# Designing a minibinder against the AbiEi antitoxin C-terminal domain

The target is a bacterial AbiEi antitoxin C-terminal domain-containing protein.

Target sequence: MAKFIPYTFTKKEVIGYFKNDKQYENWIAGQVRSKKIVKVRNGLYVQVDVSGYPLTTKFELATKIAEDACVCYHSAFEYFGVANQVFNTVTVGSKKRFNDFTFDDIDYVRKPLKYDVQIMNIVTAAVRVTSLERTVVDCLDDIDAGGGIDEVLNVLDQIRVLDETKLLETLKAYDSVFLYQKAGYLLEYFKDKFMLTDSFFEECKSKLTNQIKYFLQDEYKEIEFNSKWKLMAPKNLKSRLNGGY

Starting binder sequence: STLIVLPEAKKDGDKIIIVARGTPADKSPDESIIQTFVAERQAPGRYHLDGTLPLPDGDKLDFDVRIDGKQVTVTIEDPQLRFVLDQAHNRLV

Predicted structure:
């Protein structure tokens, strides 16, 4: 019988092709010695071409780090082609603990995966990745993990379509008053672009309390209050949003 | 008895070339068998390959690969082979 090995594989995925662990260990050692396969970490391997370059993508490799691993935050924007910057870091969401590591000059960094909502399994790419809608909400929750506010704004300019039902589904999974505040405030500037309805913003508004929050945690000399969303935001941020069309 | 296959694919002009390195699970890498298959272009974005992979113990595996735009159809029910062909196709398109 014939068994085909993927470009990126785990021992767990392929051990069943072998008579026993010893046969596998002899086989994998031979492949590593012949430089057809490179060990990334315990139980994770990548095929290489004749020049020694990995045959994988960084997103495929990230997906194989753990059974529930997914590409998330800014790395998901990179995957969908809407990022303005490309980093040498891939953010990997998982409920399983693993140490951060470097392979082929890319840093793979774990971020706790709190919610299972809108994680896509793209079979043709062998990538698990958060949807664009989930990714936008995730990066509003952690703006630094989205590449910072300027990158998040640039990404929103690059995105053509966001589904408001998927946005709300993610916001409901978080169930965070502050996140409803941030999403309502920021996405209102993109209301016409994404064709977000009044119902979307009414739903976000309905979750608010009387608690006033800062939109960004950075120190600013000039701050203004948005009474609708109960947010203190930097004046220069408002100027960027008004000019970002 | 089990042949472990490490496939590669690349575009070469009007053809997709698939190279399969087969190593029996109980053998050294030095005993690998290299098979080359060619998917011929039938029309823009359409390729076809009908091939045979020799197996240990004198058996053989017949297979058919058809590529039409973004669709890849393979008669072998192996998800890893499908993935590799999809990746090669997406990189070449």
């Amino acid at each position: 019988m014939a068994k085909f090995i993927p470009y990126t594989f785990t021992k767990k995925e392929v051990i069943g092709y072998f008579k026993n662990d010893k046969q596998y260990e002899n086989w994998i050692a031979g492949q590593v010695r012949s430089k057809k396969i490179v060990k990334v970490r315990n139980g994770l391997y990548v095929q290489v071409d004749v020049s020694g370059y990995p045959l994988t993508t960084k997103f495929e490799l990230a997906t194989k780090i753990a059974e529930d691993a997914c590409v998330c935050y800014h790395s998901a924007f990179e995957y969908f082609g809407v990022a303005n910057q490309v980093f040498n870091t891939v953010t990997v969401g998982s409920k399983k603990r693993f140490n951060d590591f470097t392979f082929d000059d890319i840093d793979y960094v774990r971020k706790p995966l709190k919610y299972d909502v809108q994680i896509m399994n793209i079979v043709t790419a062998a990538v698990r990745v958060t949807s664009l809608e989930r990714t936008v909400v995730d990066c509003l929750d952690d703006i630094d993990a989205g590449g910072g506010i300027d990158e998040v704004l640039n990404v929103l300019d690059q995105i053509r379509v966001l589904d408001e039902t998927k946005l709300l589904e993610t916001l409901k999974a978080y169930d965070s008053v502050f996140l409803y505040q941030k999403a309502g405030y920021l996405l209102e500037y993109f209301k016409d672009k994404f064709m977000l309805t009044d119902s979307f913003f009414e739903e976000c508004k309905s979750k608010l309390t009387n608690q006033i929050k800062y939109f960004l945690q950075d120190e600013y000399k000039e701050i203004e209050f948005n009474s609708k969303w109960k947010l203190m935001a930097p004046k220069n941020l408002k100027s960027r949003l008004n000019g970002g069309y | 008895s089990t042949l472990i296959v490490l496939p590669e694919a690349k575009k070469d002009g009007d053809k997709i070339i698939i190279v399969a390195r087969g190593t029996p699970a109980d053998k050294s890498p030095d005993e690998s068998i290299i098979q080359t298959f060619v998917a011929e272009r039938q029309a823009p974005g359409r390729y076809h390959l009908d091939g045979t992979l020799p197996l240990p113990d004198g058996d053989k595996l017949d297979f058919d690969v058809r590529i039409d735009g973004k669709q890849v159809t393979v008669t072998i029910e192996d998800p890893q082979l499908r993935f590799v062909l999809d990746q090669a196709h997406n990189r070449l398109v």

All structures and binding outcomes here are predictions from modeled interfaces, not measurements.

## V5M and R91V

Against the starting design, our first template, the V5M/R91V mutant is predicted to lose on affinity. In the template, binder Val5 hydrogen-bonds backbone to backbone with target Lys3 and Ile5 and rests on Phe4, while binder Arg91 bonds to the backbone of target Leu55. Valine cannot make arginine's bond, and methionine favors strands less than valine does. The mutant cannot be placed reliably, and either substitution could be responsible.

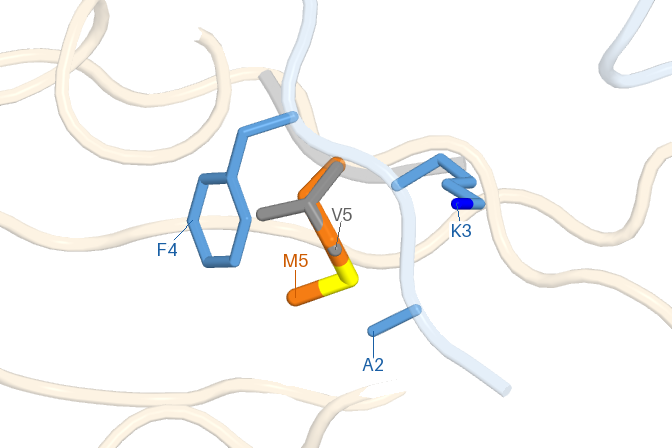
V5M beside target Ala2, Lys3 and Phe4, with the old side chain gray, the new one orange and target residues blue. Each close-up shows one of several predicted models, with close polar atoms joined by dashes; the text goes by what most predictions agree on, which may be fewer bonds.

## L61I

With L61I, predicted affinity falls. Binder Leu61, on strand 5, only grazes target Ala2, and the mutant's position is uncertain. So faint a contact does not explain the loss.

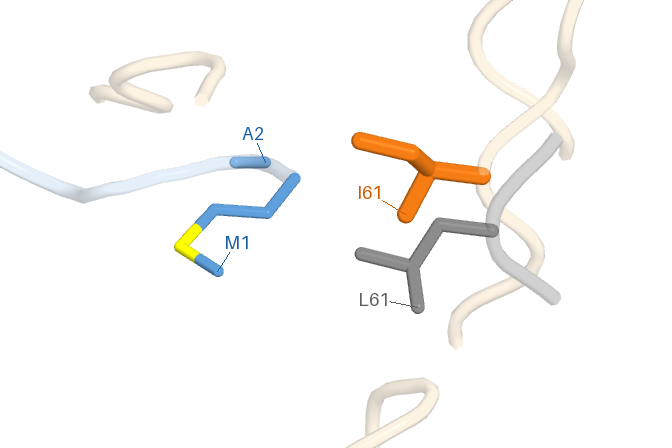
L61I overlaid on the template's pose, near target Met1 and Ala2.

## E31D and D86A

Together, E31D and D86A seem to help predicted binding. Binder loop position 31 has no stable target contact before or after, and Ala86 on helix 1 gives up aspartate's marginal contact with target Thr124. Elsewhere, binder Leu6 gains contact with target Trp27. The benefit may be indirect, and we cannot assign it to either substitution. This mutant becomes the template.

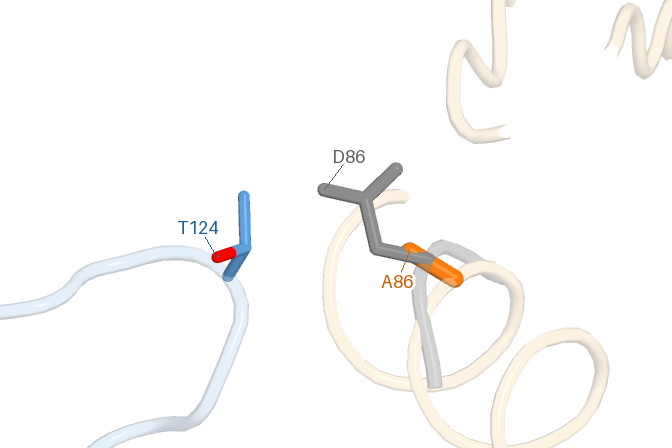
D86A beside target Thr124.

## N90H

The N90H mutant is expected to lose to the template on affinity. Asparagine and histidine alike only brush target Thr124 from helix 1. However, binder Leu6 loses target Trp27 and binder Phe83 loses Thr124, suggesting a small shift in how the binder sits.

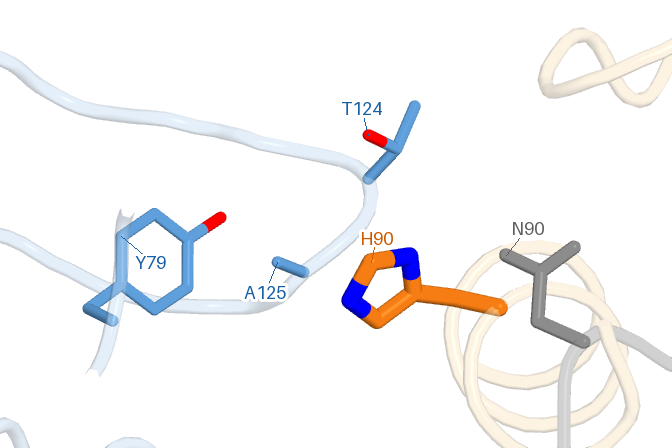
N90H with target Tyr79, Thr124 and Ala125.

## L6S and Q80L

With L6S and Q80L, computed affinity falls sharply. Binder Leu6 nestles among target Ile5, Trp27, Ile37 and Gln47, a largely hydrophobic site that serine is too small and polar to fill. Binder Gln80 touches target Pro6 and hydrogen-bonds to Tyr17, a bond leucine's side chain cannot make. Either loss could explain why the mutant finds no dependable binding mode.

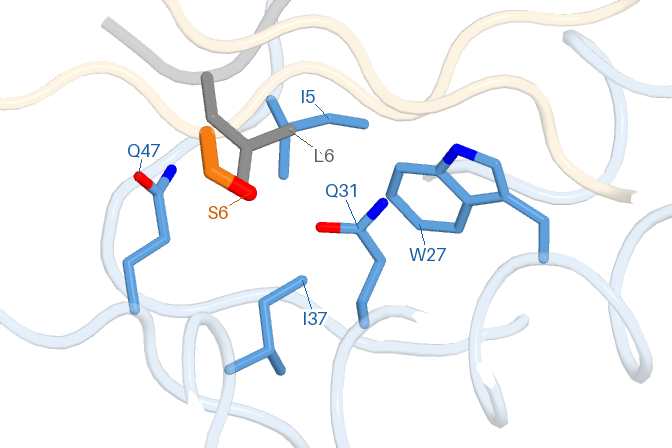
L6S overlaid on the template's pose, among target Ile5, Trp27, Gln31, Ile37 and Gln47.

## L81I

L81I seems to hurt predicted binding badly. Binder Leu81 lies against target Phe4, and the mutant has no reliable placement. Isoleucine is equally hydrophobic but branches next to the backbone, which may suit both helix 1 and the fit against this ring less well.

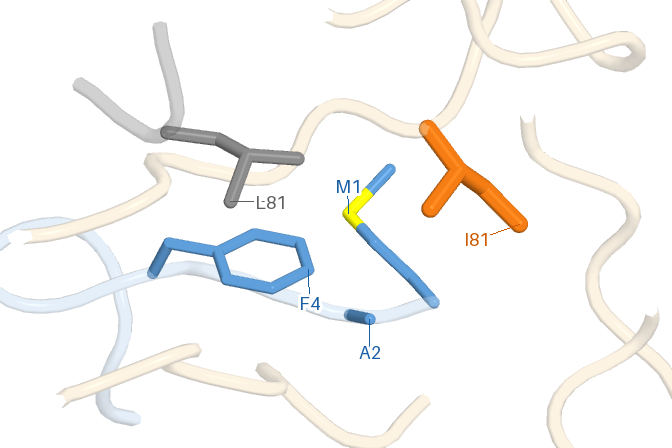
L81I overlaid on the template's pose, with target Met1, Ala2 and Phe4.

## P7I

Against the template, the P7I mutant loses heavily on predicted affinity. Binder Pro7, on strand 1, also leans on target Phe4. The mutant's docking is unresolved, but proline's compact ring and constrained backbone plausibly provide a shape that isoleucine cannot.

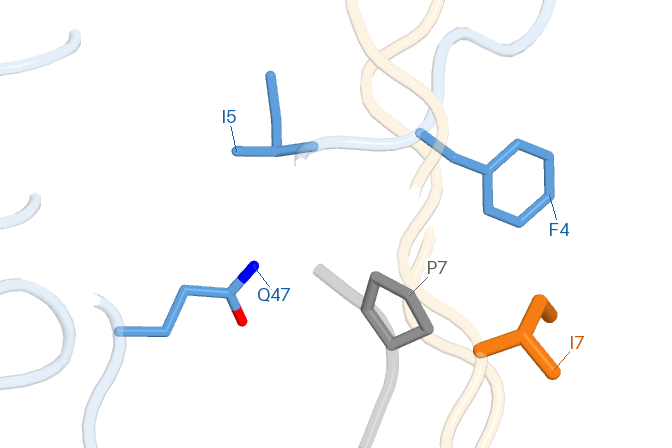
P7I overlaid on the template's pose, with target Phe4, Ile5 and Gln47.

## P29V and L55Q

With P29V and L55Q, modeled affinity drops steeply. Binder Pro29 sits in a loop against Gly30, Gln31 and Ser34 of a target helix, while binder Leu55 on strand 4 skims target Met1 and Ala2. Valine may loosen the loop, and glutamine makes a hydrophobic position polar. The mutant's placement is uncertain, and the two effects cannot be separated.

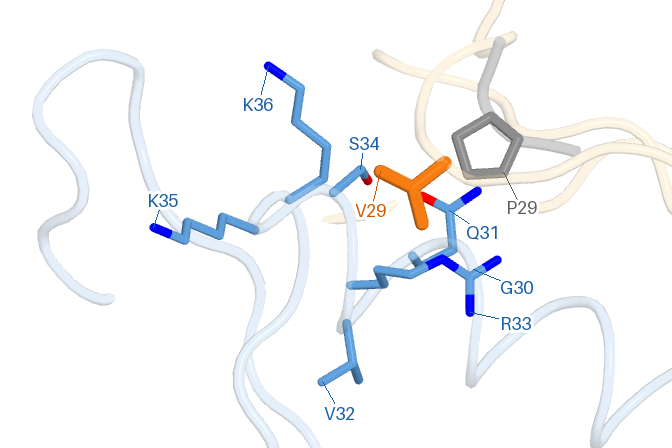
P29V overlaid on the template's pose, along target residues Gly30 to Lys36.

## L55M

L55M appears very harmful to predicted binding. Methionine keeps the position hydrophobic, yet again no trustworthy complex emerges. Binder Leu55's light contact with target Met1 and Ala2 hardly accounts for this, so its shape may matter to the binder's own fold.

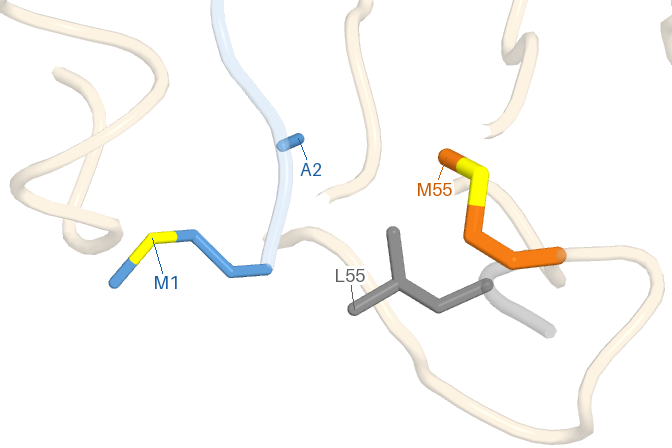
L55M overlaid on the template's pose, near target Met1 and Ala2.

## A25F

The A25F mutant is predicted to lose to the template by a wide margin. Binder Ala25, in a loop, fits against target Phe18. The mutant cannot be positioned with confidence, perhaps because a space suited to a methyl group cannot take an aromatic ring.

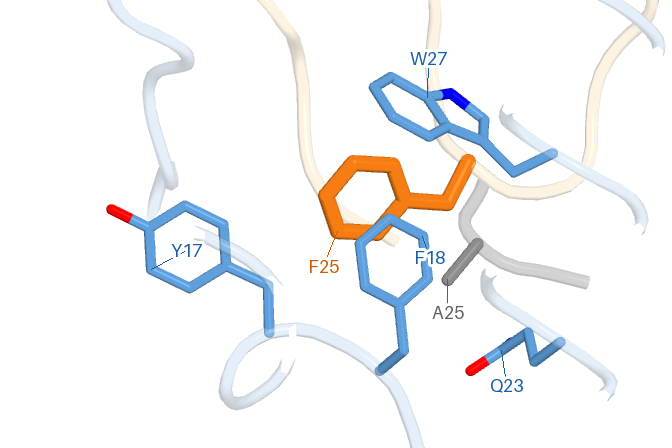
A25F with target Tyr17, Phe18, Gln23 and Trp27.

## L3M

With L3M, expected affinity falls a long way, and the binding mode becomes uncertain. Binder Leu3 pairs with target Met1 and Lys3 through backbone hydrogen bonds. Methionine could make those too, so the contacts leave this result unexplained.

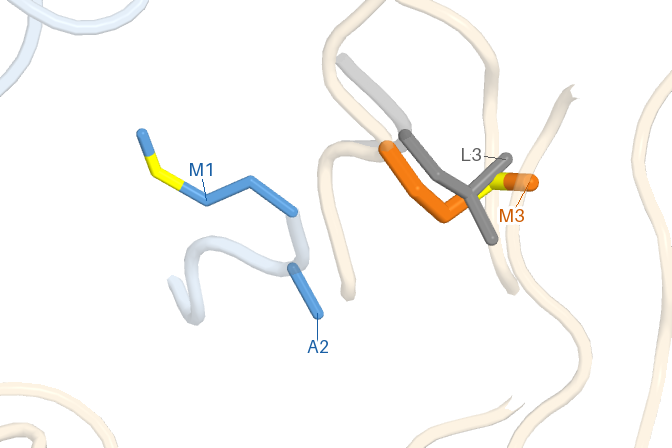
L3M beside target Met1 and Ala2.

## E8Q and N90H

The E8Q/N90H combination seems to help predicted binding. Binder Glu8 rests on target Leu55. Gln8 keeps that contact, adds Tyr7, and hydrogen-bonds to Gln47 and the Val48 backbone, plausibly because an amide can donate bonds as well as accept them. Binder His90 now meets target Ala125 and binder Arg91 reaches Tyr7, while binder Phe83 loses Thr124 and Ala125.

Since N90H alone was unfavorable on the same template, E8Q is the likelier source of the gain, though it is not tested alone. Both substitutions enter the template.

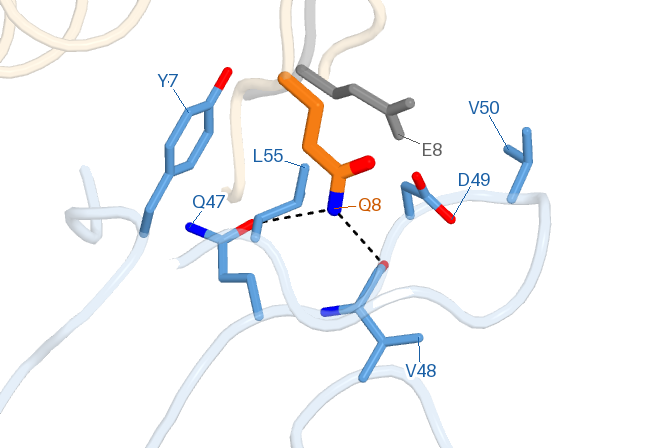
E8Q with target Tyr7, Gln47, Val48, Asp49, Val50 and Leu55.

## L6F and F83M

Against the template, the L6F/F83M mutant loses badly on computed affinity and has no well-defined placement. Phenylalanine may overfill binder Leu6's site among target Ile5, Trp27, Ile37 and Gln47. Methionine removes the ring that binder Phe83 sets against target Pro6, Val123 and Ala126. Either could be at fault.

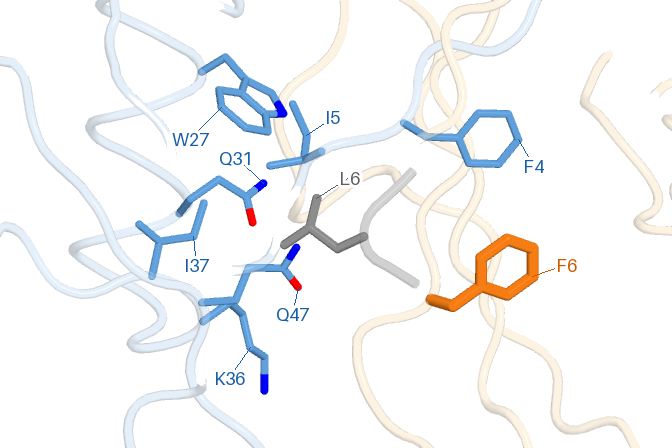
L6F overlaid on the template's pose, among target Phe4, Ile5, Trp27, Gln31, Lys36, Ile37 and Gln47.

## R21D

With R21D, predicted affinity rises. Binder Arg21, on strand 2, hydrogen-bonds to target Gln31 but lies against Lys36, bringing like charges together. Aspartate gives up that bond and forms a salt bridge with Lys36, so attraction probably replaces repulsion. Binder Leu6 and Ser32 also engage Lys36, and binder Leu55 settles on target Met1, although binder Gln8 loses Tyr7. This mutant is the new template.

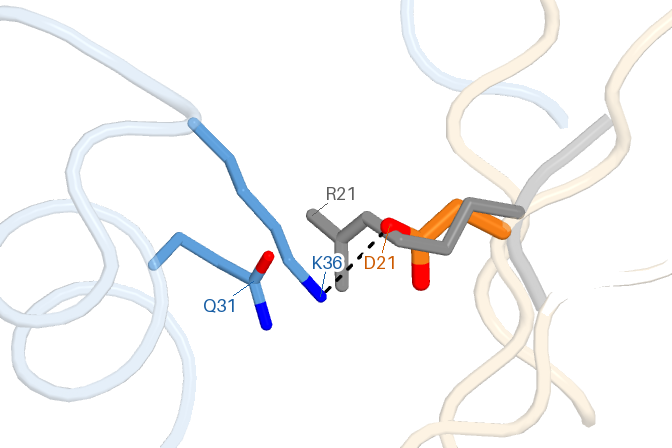
R21D with target Gln31 and Lys36.

## A9S and D21L

A9S with D21L seems to hurt modeled binding severely, leaving the binder without a reliable position. Binder Ala9 has only a glancing contact with target Tyr7, while leucine at binder position 21 cannot form the salt bridge to target Lys36. The lost charge is the more obvious suspect, but neither substitution is isolated.

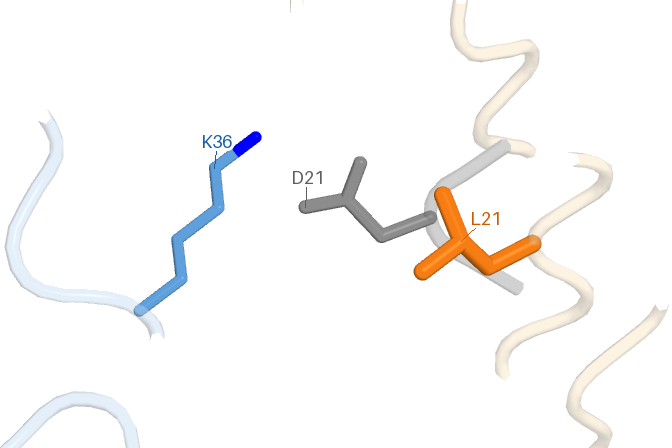
D21L overlaid on the template's pose, beside target Lys36.

## H89L

The H89L mutant is predicted to beat the template on affinity. Neither residue at this helix 1 position holds a target contact, so the effect is presumably indirect, perhaps through leucine's greater helix propensity. Binder Gln8 regains contact with target Tyr7 and its bond to Gln47, and binder Gln87 bonds to the Val123 backbone. Meanwhile, binder Gln80 and Val84 lose target Pro6 and Tyr7, respectively. We carry H89L forward.

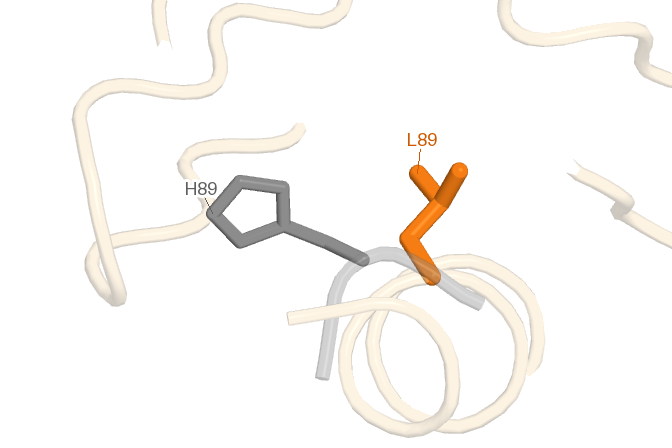
H89L with the previous binder overlaid on the new pose, and no target residue close enough to draw.

## R91Y

With R91Y, computed affinity stays about where it was. Binder Arg91 touches target Tyr7 and Thr57, bonds to the Leu55 backbone and forms a salt bridge with Glu60. Tyrosine instead lies against Tyr7 and Thr56, so aromatic packing may offset the lost polar interactions. The template keeps arginine.

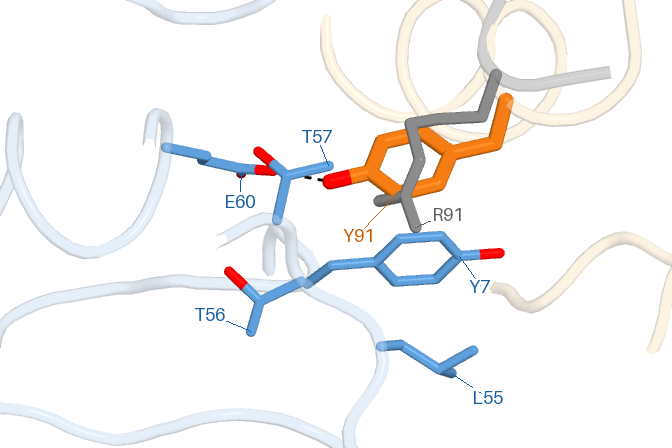
R91Y with target Tyr7, Leu55, Thr56, Thr57 and Glu60.

## Q80L

Q80L on its own seems to hurt predicted binding greatly. Binder Gln80 hydrogen-bonds to target Tyr17 and the Phe4 backbone, whereas leucine merely brushes Tyr17. Binder Gln8 and Gln87 also lose their bonds to target Gln47 and Val123, though binder Arg91 gains packing against Leu55. The amide appears to anchor helix 1, and its removal might also suffice to explain the L6S/Q80L result.

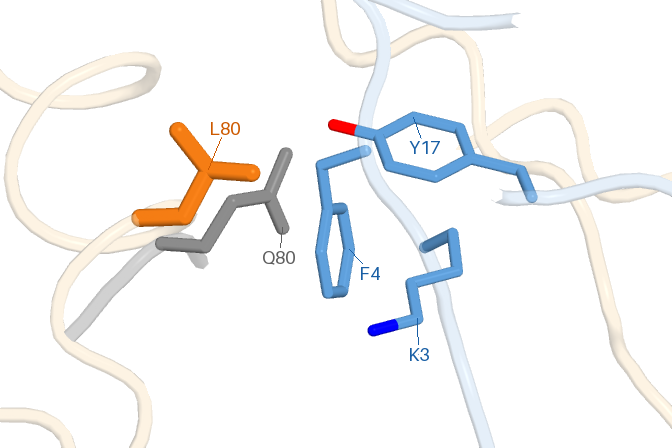
Q80L with target Lys3, Phe4 and Tyr17.

## The final design

The best design is the H89L template, carrying E8Q, R21D, E31D, D86A, H89L and N90H. It is predicted to bind far better than the starting design, with a confidently modeled interface.

Final binder sequence: STLIVLPQAKKDGDKIIIVADGTPADKSPDDSIIQTFVAERQAPGRYHLDGTLPLPDGDKLDFDVRIDGKQVTVTIEDPQLRFVLAQALHRLV

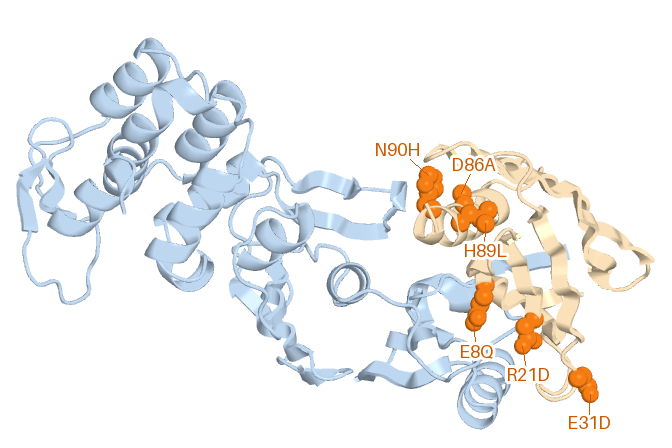
The final complex, with the target pale blue, the binder pale orange and side chains that differ from the start as orange spheres.

## What this target wants from a binder

The predictions favor a binder strand whose residues 1, 3 and 5 pair with the backbone of target Met1, Lys3 and Ile5. Hydrophobic side chains surround target Phe4, including binder Val5, Pro7, Leu61, Leu81, Val84 and Leu85, while binder Ile4 and Leu6 cover the patch around target Ile5 and Trp27. Shape appears to matter as much as hydrophobicity, since L3M, P7I, L55M, L61I and L81I each lower predicted affinity. Binder position 25, against target Phe18, seems best kept small.

Around this core, the models favor matched polar groups: glutamine at binder position 80 for target Tyr17 and the Phe4 backbone, glutamine at 8 for Gln47 and Val48, and aspartate at 21 for Lys36. Position 91 accepts arginine or tyrosine, and leucine is preferred to histidine at 89 despite lying off the interface. The predictions argue against reshaping the close-fitting hydrophobic residues, putting a positive charge beside target Lys36, or trading Gln80's hydrogen bonds for a nonpolar side chain.